# Mutating a nanobody against a Caudoviricetes DUF7273 domain-containing protein

Target sequence: MTREEIAYELVTCAIVAGRDFGHHEYARALRTQAEACLLGEGSIDDYLDLLESAEGNLTPTGITASHR

Starting nanobody, numbered sequentially along the chain: QVQLQESGGGLVMTGGSLRLSCAVSGRTRDYYQMAWFRQAPGKEREFVSGMIVGVDLTYSADSVKDRFTISRDKTKNTVYLQMNSLKPEDTAVYYCAAARPNTGPYPPRAEDYDYWGQGTQVTVSS

All structures and outcomes here are computed rather than measured, so every effect on binding is a prediction.

## 1. Y32A/Q33N/P108T

In CDR1, Y32 rests against the target's S53 and N57, while Q33, like P108 in CDR3, makes no lasting contact. The mutations are predicted to benefit binding, and this becomes the parent sequence.

A32 and N33 only graze the target, and T108 stays clear. The nanobody shifts, bringing its T28 and R29 into a hydrogen bond and a salt bridge, respectively, with target D49. Losing the bulky tyrosine may permit this, though no mutation is tested alone.

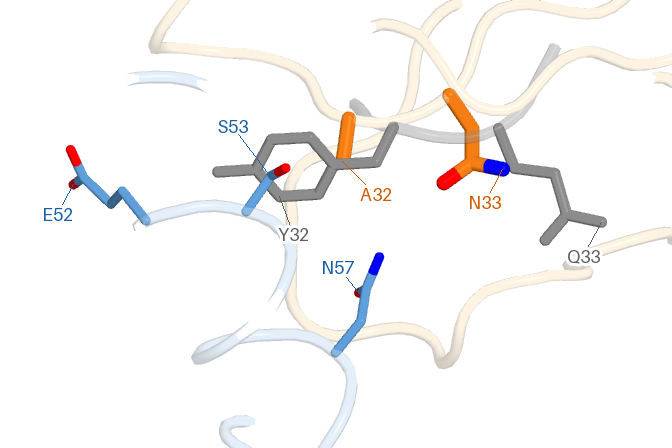
Y32A/Q33N near target E52, S53 and N57, with old side chains gray, new ones orange and target residues blue. These views use one predicted model apiece and draw its polar contacts as dashes; a bond that most other predictions lack is treated as absent in the text.

## 2. L57F

The nanobody's L57, in CDR2, lies against E25 and Y26 on a target helix. The L57F mutant should bind far less avidly than the parent sequence.

No reliable binding arrangement emerges, so there are no contacts to interpret. Perhaps the rigid ring cannot fit where leucine does.

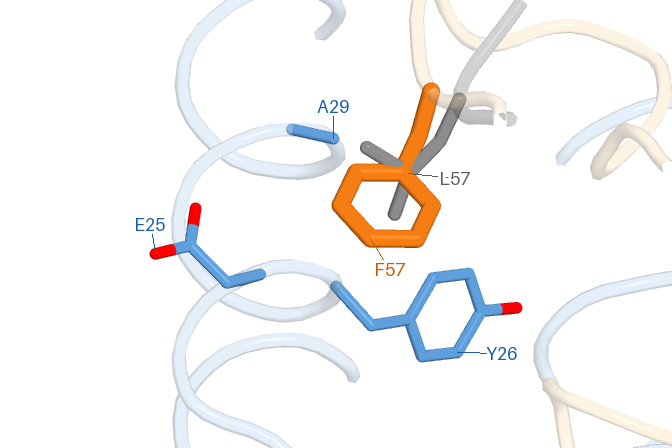
L57F with target E25, Y26 and A29.

## 3. P105F

P105 in CDR3 sits against the target's H23 and Y26. Introducing phenylalanine is expected to impair binding.

F105 keeps these partners and reaches target N57, and the nanobody's R29 gains a salt bridge to E52. However, its P101 loses target S53 and its Y106 loses H23, suggesting that the larger residue unsettles the loop.

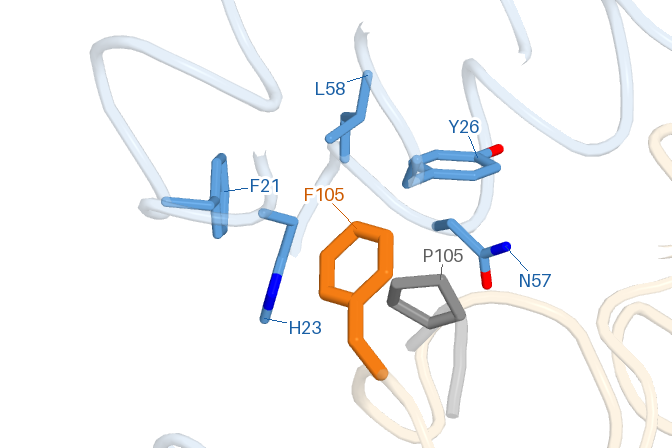
P105F among target F21, H23, Y26 and N57.

## 4. N102F/Y106D

In CDR3, the backbone of N102 hydrogen-bonds to target N57, and Y106 leans on the target's H23 and Y26. For binding, this pair is predicted to be harmful.

F102 loses the hydrogen bond, and D106 has no stable partner. The nanobody moves, gaining a bond from N33 to target N57 but surrendering its CDR1 contacts with D49. Either mutation could be responsible.

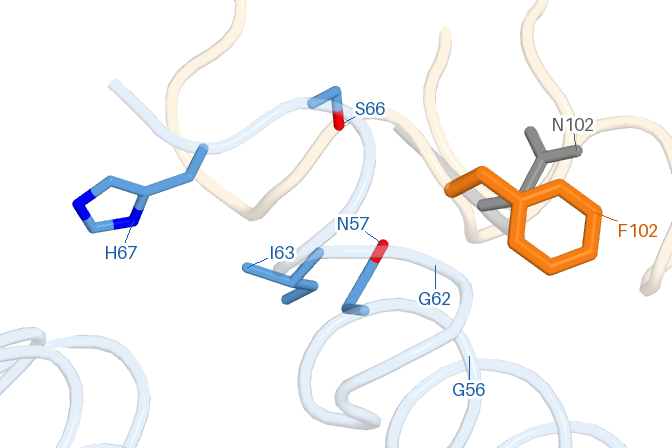
N102F near target G56, N57 and G62.

## 5. R100K

R100 in CDR3 only brushes target N57. This mutant should bind about as well as the parent sequence, which is retained.

K100 makes no persistent contact. Keeping the positive charge at such a peripheral position probably changes little.

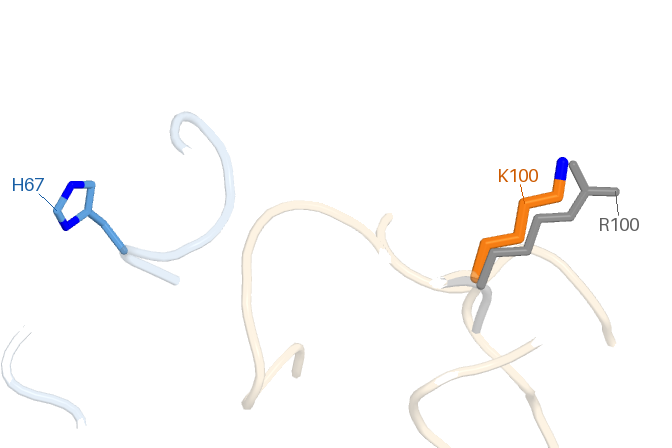
R100K with target H67.

## 6. L57N

Here a polar amide replaces the CDR2 leucine that contacts the target's E25 and Y26. The mutation is expected to impair binding.

The asparagine just skims those residues and A29. The nanobody's A32 settles against target S53, but T28 loses its bond to D49. Asparagine likely covers the tyrosine ring and glutamate's hydrocarbon stem less well.

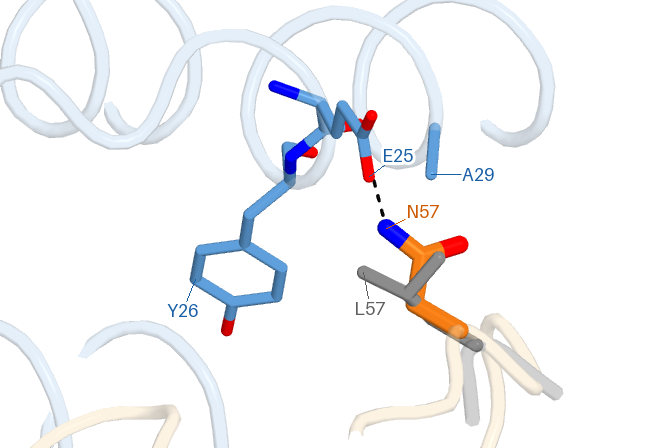
L57N beside target E25, Y26 and A29.

## 7. R100K/N102Y/G104P

In CDR3, R100 grazes target N57, while N102 and G104 both hydrogen-bond to it through their backbones. The combination is predicted to harm binding.

Both bonds disappear, as does the one from the nanobody's T28 to D49, although Y102 meets target G56 and P105 meets N57. R100K is neutral alone, so suspicion falls on the others. Proline, for one, lacks a backbone NH and restricts turns that glycine allows.

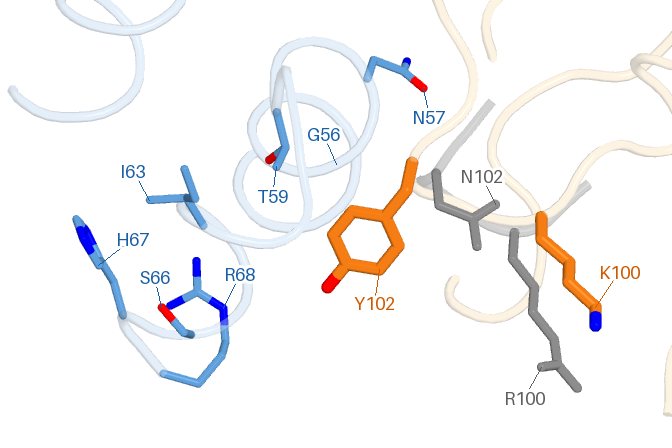
N102Y and R100K near target G56, N57 and H67.

## 8. P101A

P101 in CDR3 presses against target S53. The P101A mutant should bind more avidly, and it becomes the parent sequence.

A101 contacts both S53 and G56 of the target. Removing the proline ring plausibly lets the loop settle against the helix where glycine leaves room.

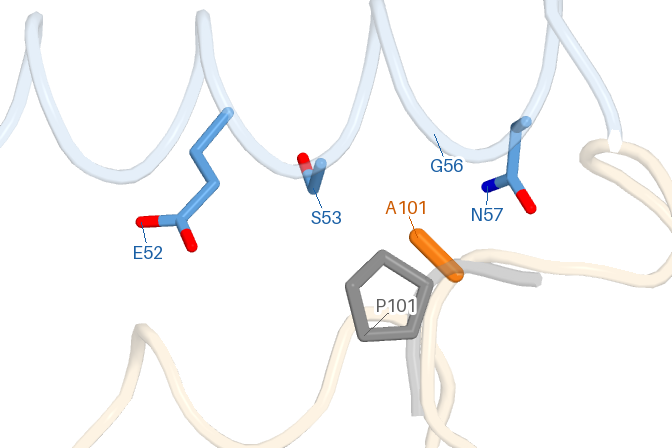
P101A beside target E52, S53, G56 and N57.

## 9. L57S

The nanobody's L57 now touches the target's E25, Y26 and A29. Introducing serine is expected to impair binding.

S57 retains only a faint contact with A29, and the nanobody's V55 loses target Y26, although Y106 gains a hydrogen bond to that residue's backbone. With phenylalanine and asparagine also faring worse, the site appears to need both leucine's shape and its hydrophobicity.

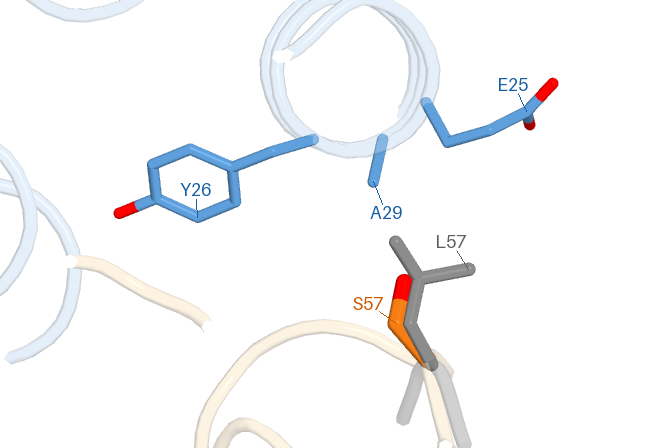
L57S beside target E25, Y26 and A29.

## 10. N102G

N102 in CDR3 holds target N57 through a backbone hydrogen bond. Glycine is predicted to be beneficial and joins the parent sequence.

G102 keeps the same bond, so the contacts don't explain the gain. Glycine may simply adopt the required backbone shape with less strain.

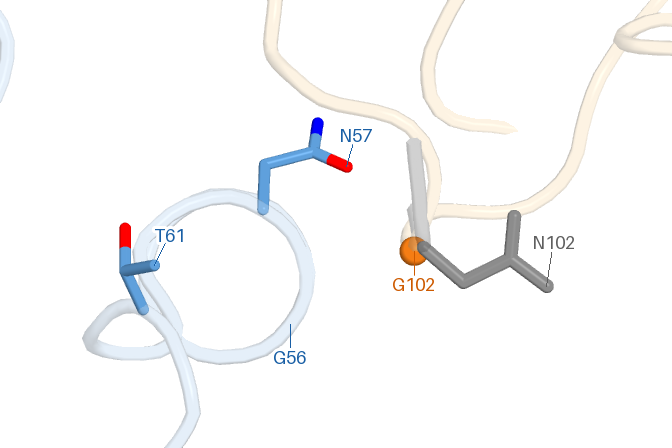
N102G near target G56, N57 and T61.

## 11. A32T/G54Q/G102A

A32 in CDR1 grazes the target's S53 and N57, G54 in CDR2 grazes Q33 and L50, and G102's backbone bonds to N57. This mutant should bind far less avidly than the parent sequence.

Q54 contacts target L50 and hydrogen-bonds to S53 and the D49 backbone. Yet the nanobody shifts, A102 loses the N57 bond, and framework K74 loses its salt bridge to target D46. The nanobody's L57 and A101 also leave A29 and S53, respectively. Added bulk at close-fitting positions is a plausible cause.

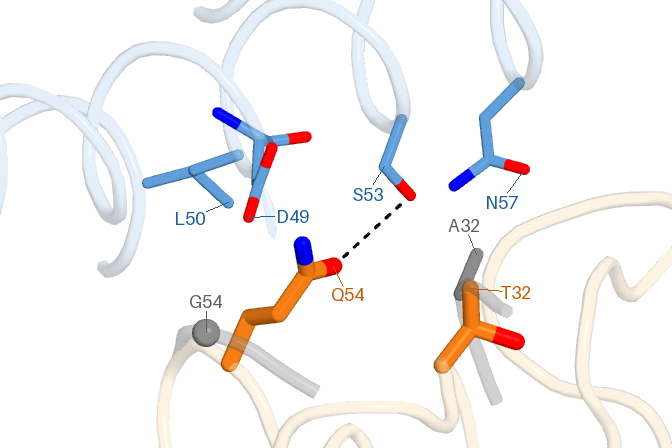
G54Q and A32T near target D49, L50, S53 and N57.

## 12. A101G/G102R/G104L

In CDR3, A101 lies against the target's S53 and G56, while both glycines make backbone bonds to N57. Together, these mutations are expected to impair binding severely.

G101 and R102 hardly reach the target, L104 meets its H23, and both bonds vanish. In CDR2, V55 and L57 lose target L50 and A29, respectively. Large side chains may disrupt the turn, though the loss of alanine could also contribute.

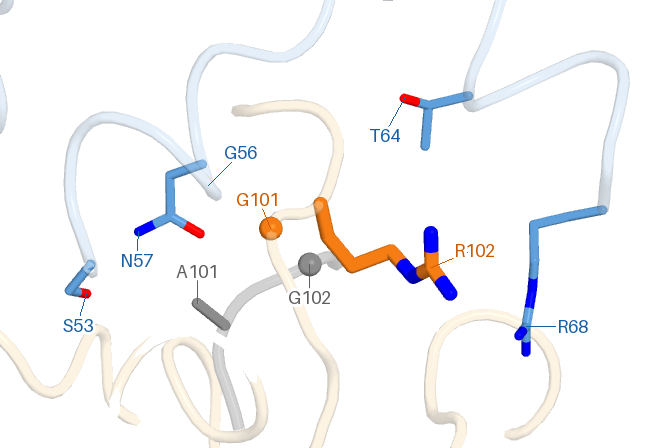
G102R and A101G near target S53, G56 and N57.

## 13. R29K/A32G/Y106D

The nanobody's R29 contacts target D49, A32 brushes S53 and N57, and Y106 rests on H23 and Y26. The set is predicted to be harmful to binding.

K29 stays against D49, G32 scarcely reaches S53, and D106 again finds no partner. The nanobody shifts, gaining hydrogen bonds to target G56 and N57 but losing CDR2 contacts with A29 and L50. That lost hydrophobic packing may outweigh the gains.

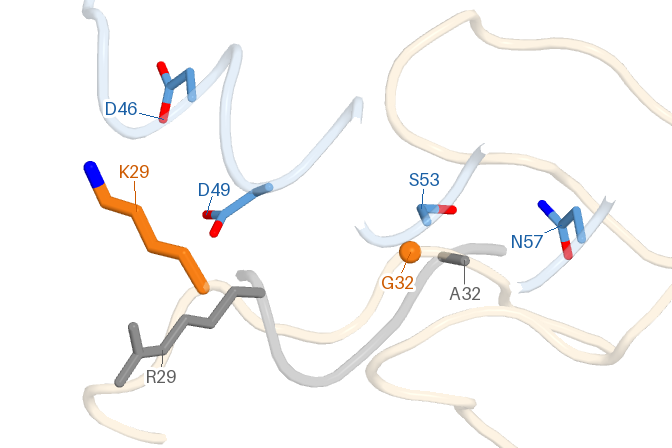
R29K and A32G near target D46, D49, S53 and N57.

## 14. T28R/Y106E

T28 in CDR1 hydrogen-bonds to target D49, and Y106 in CDR3 covers H23 and Y26. This mutant should bind more avidly and becomes the parent sequence.

R28 lies along target D49 and hydrogen-bonds to S53, while E106 both touches and hydrogen-bonds to H23. The nanobody also gains an R29 salt bridge to D49, an A32 contact with S53 and an N33 bond to N57. Arginine likely suits this acidic helix, and glutamate may span a gap that aspartate cannot, but their contributions aren't separated.

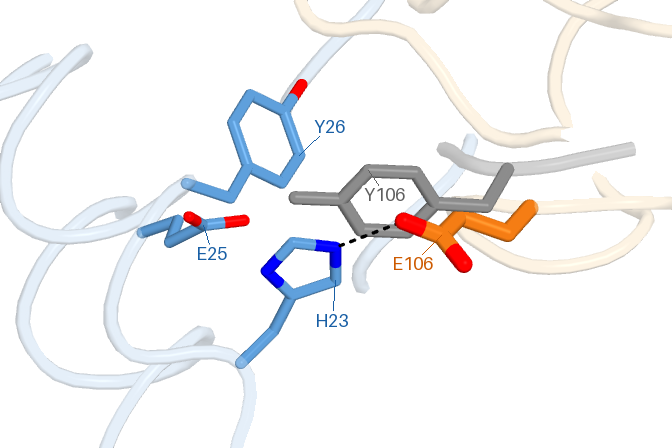
Y106E beside target H23, E25 and Y26.

## 15. P105N

P105 in CDR3 now nestles among the target's F21, H23 and Y26. Introducing asparagine is expected to impair binding severely.

N105 keeps only H23, and neighboring G104 loses its backbone bond to target N57. Since phenylalanine also fares worse, proline probably supplies both a compact nonpolar surface and a constraint on the loop.

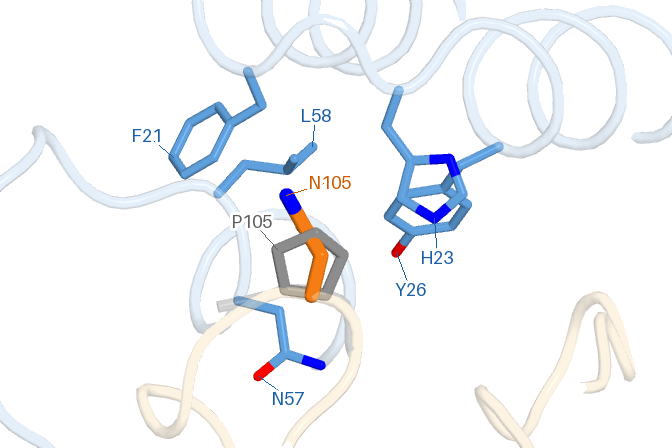
P105N among target F21, H23, Y26 and N57.

## 16. N33L/L57F/G102A

The nanobody's N33 hydrogen-bonds to target N57, L57 lies against E25 and Y26, and G102's backbone bonds to G56 and N57. For binding, the combination is predicted to be very harmful.

The model finds no dependable placement on the target. L57F alone does the same in an earlier parent sequence, so this says little about the other mutations.

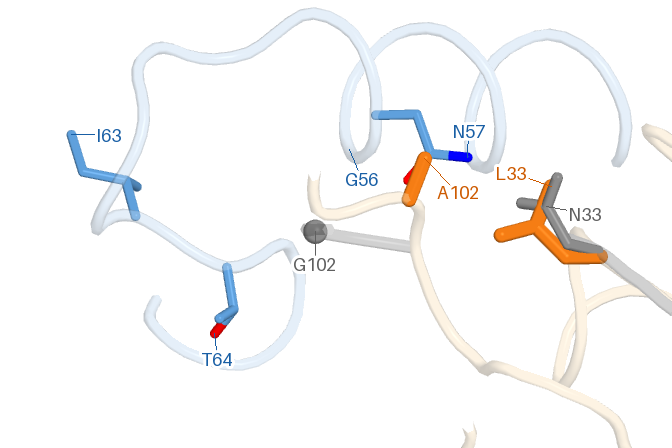
G102A and N33L laid onto the parent sequence's complex, near target G56 and N57.

## 17. R28G

R28 in CDR1 contacts target D49 and hydrogen-bonds to S53. The R28G mutant should bind less avidly than the parent sequence.

G28 loses the bond and only skims D49. This suggests that the arginine side chain contributes, though it doesn't establish an advantage over the original threonine.

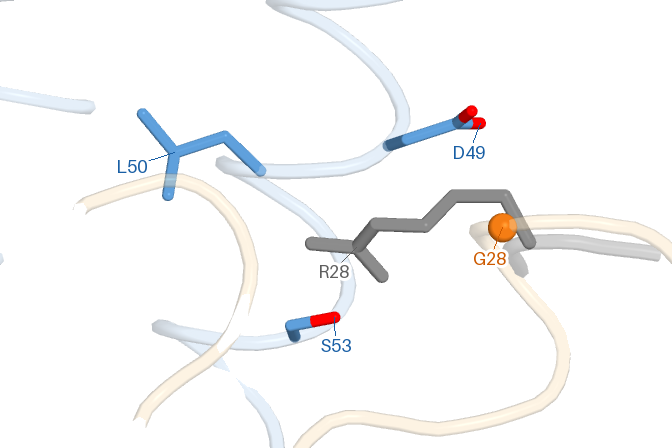
R28G near target D49, L50 and S53.

## What the predictions favor

The best design is mutant 14, carrying T28R/Y32A/Q33N/P101A/N102G/Y106E/P108T. Its interface is confidently modeled, and it is predicted to bind far better than the starting nanobody.

Final sequence: QVQLQESGGGLVMTGGSLRLSCAVSGRRRDYANMAWFRQAPGKEREFVSGMIVGVDLTYSADSVKDRFTISRDKTKNTVYLQMNSLKPEDTAVYYCAAARAGTGPEPTRAEDYDYWGQGTQVTVSS

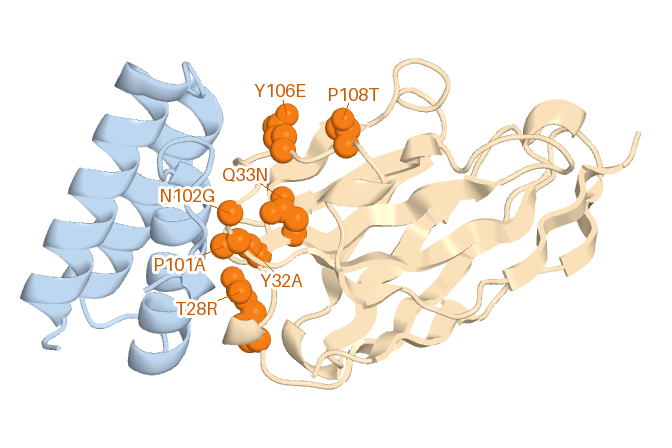
The final complex, with the target pale blue, the nanobody pale orange and side chains that differ from the start as orange spheres.

Around the target's Y26, the predictions favor nonpolar side chains of moderate size. The nanobody's I52, V55 and L57 gather there, and P105 fits among the target's F21, H23 and Y26. Keep L57 and P105, since both aromatic and polar replacements fare worse.

Along the target's S53, G56 and N57, they favor small residues and hydrogen bonds: A101 for a close approach, G102 and G104 for backbone bonding, and, with less direct evidence, A32 and N33. Be wary of enlarging the nanobody's G54, G102 or G104, although those unfavorable changes all come in combinations.

Facing the target's acidic D46, D49 and E52, the favored design presents basic R28, R29 and K74, while its E106 hydrogen-bonds to target H23. Nanobody position 100 tolerates lysine, and T108 has no demonstrated role. Avoid gaining a local contact at the expense of the CDR2 packing or the CDR3 backbone bonds.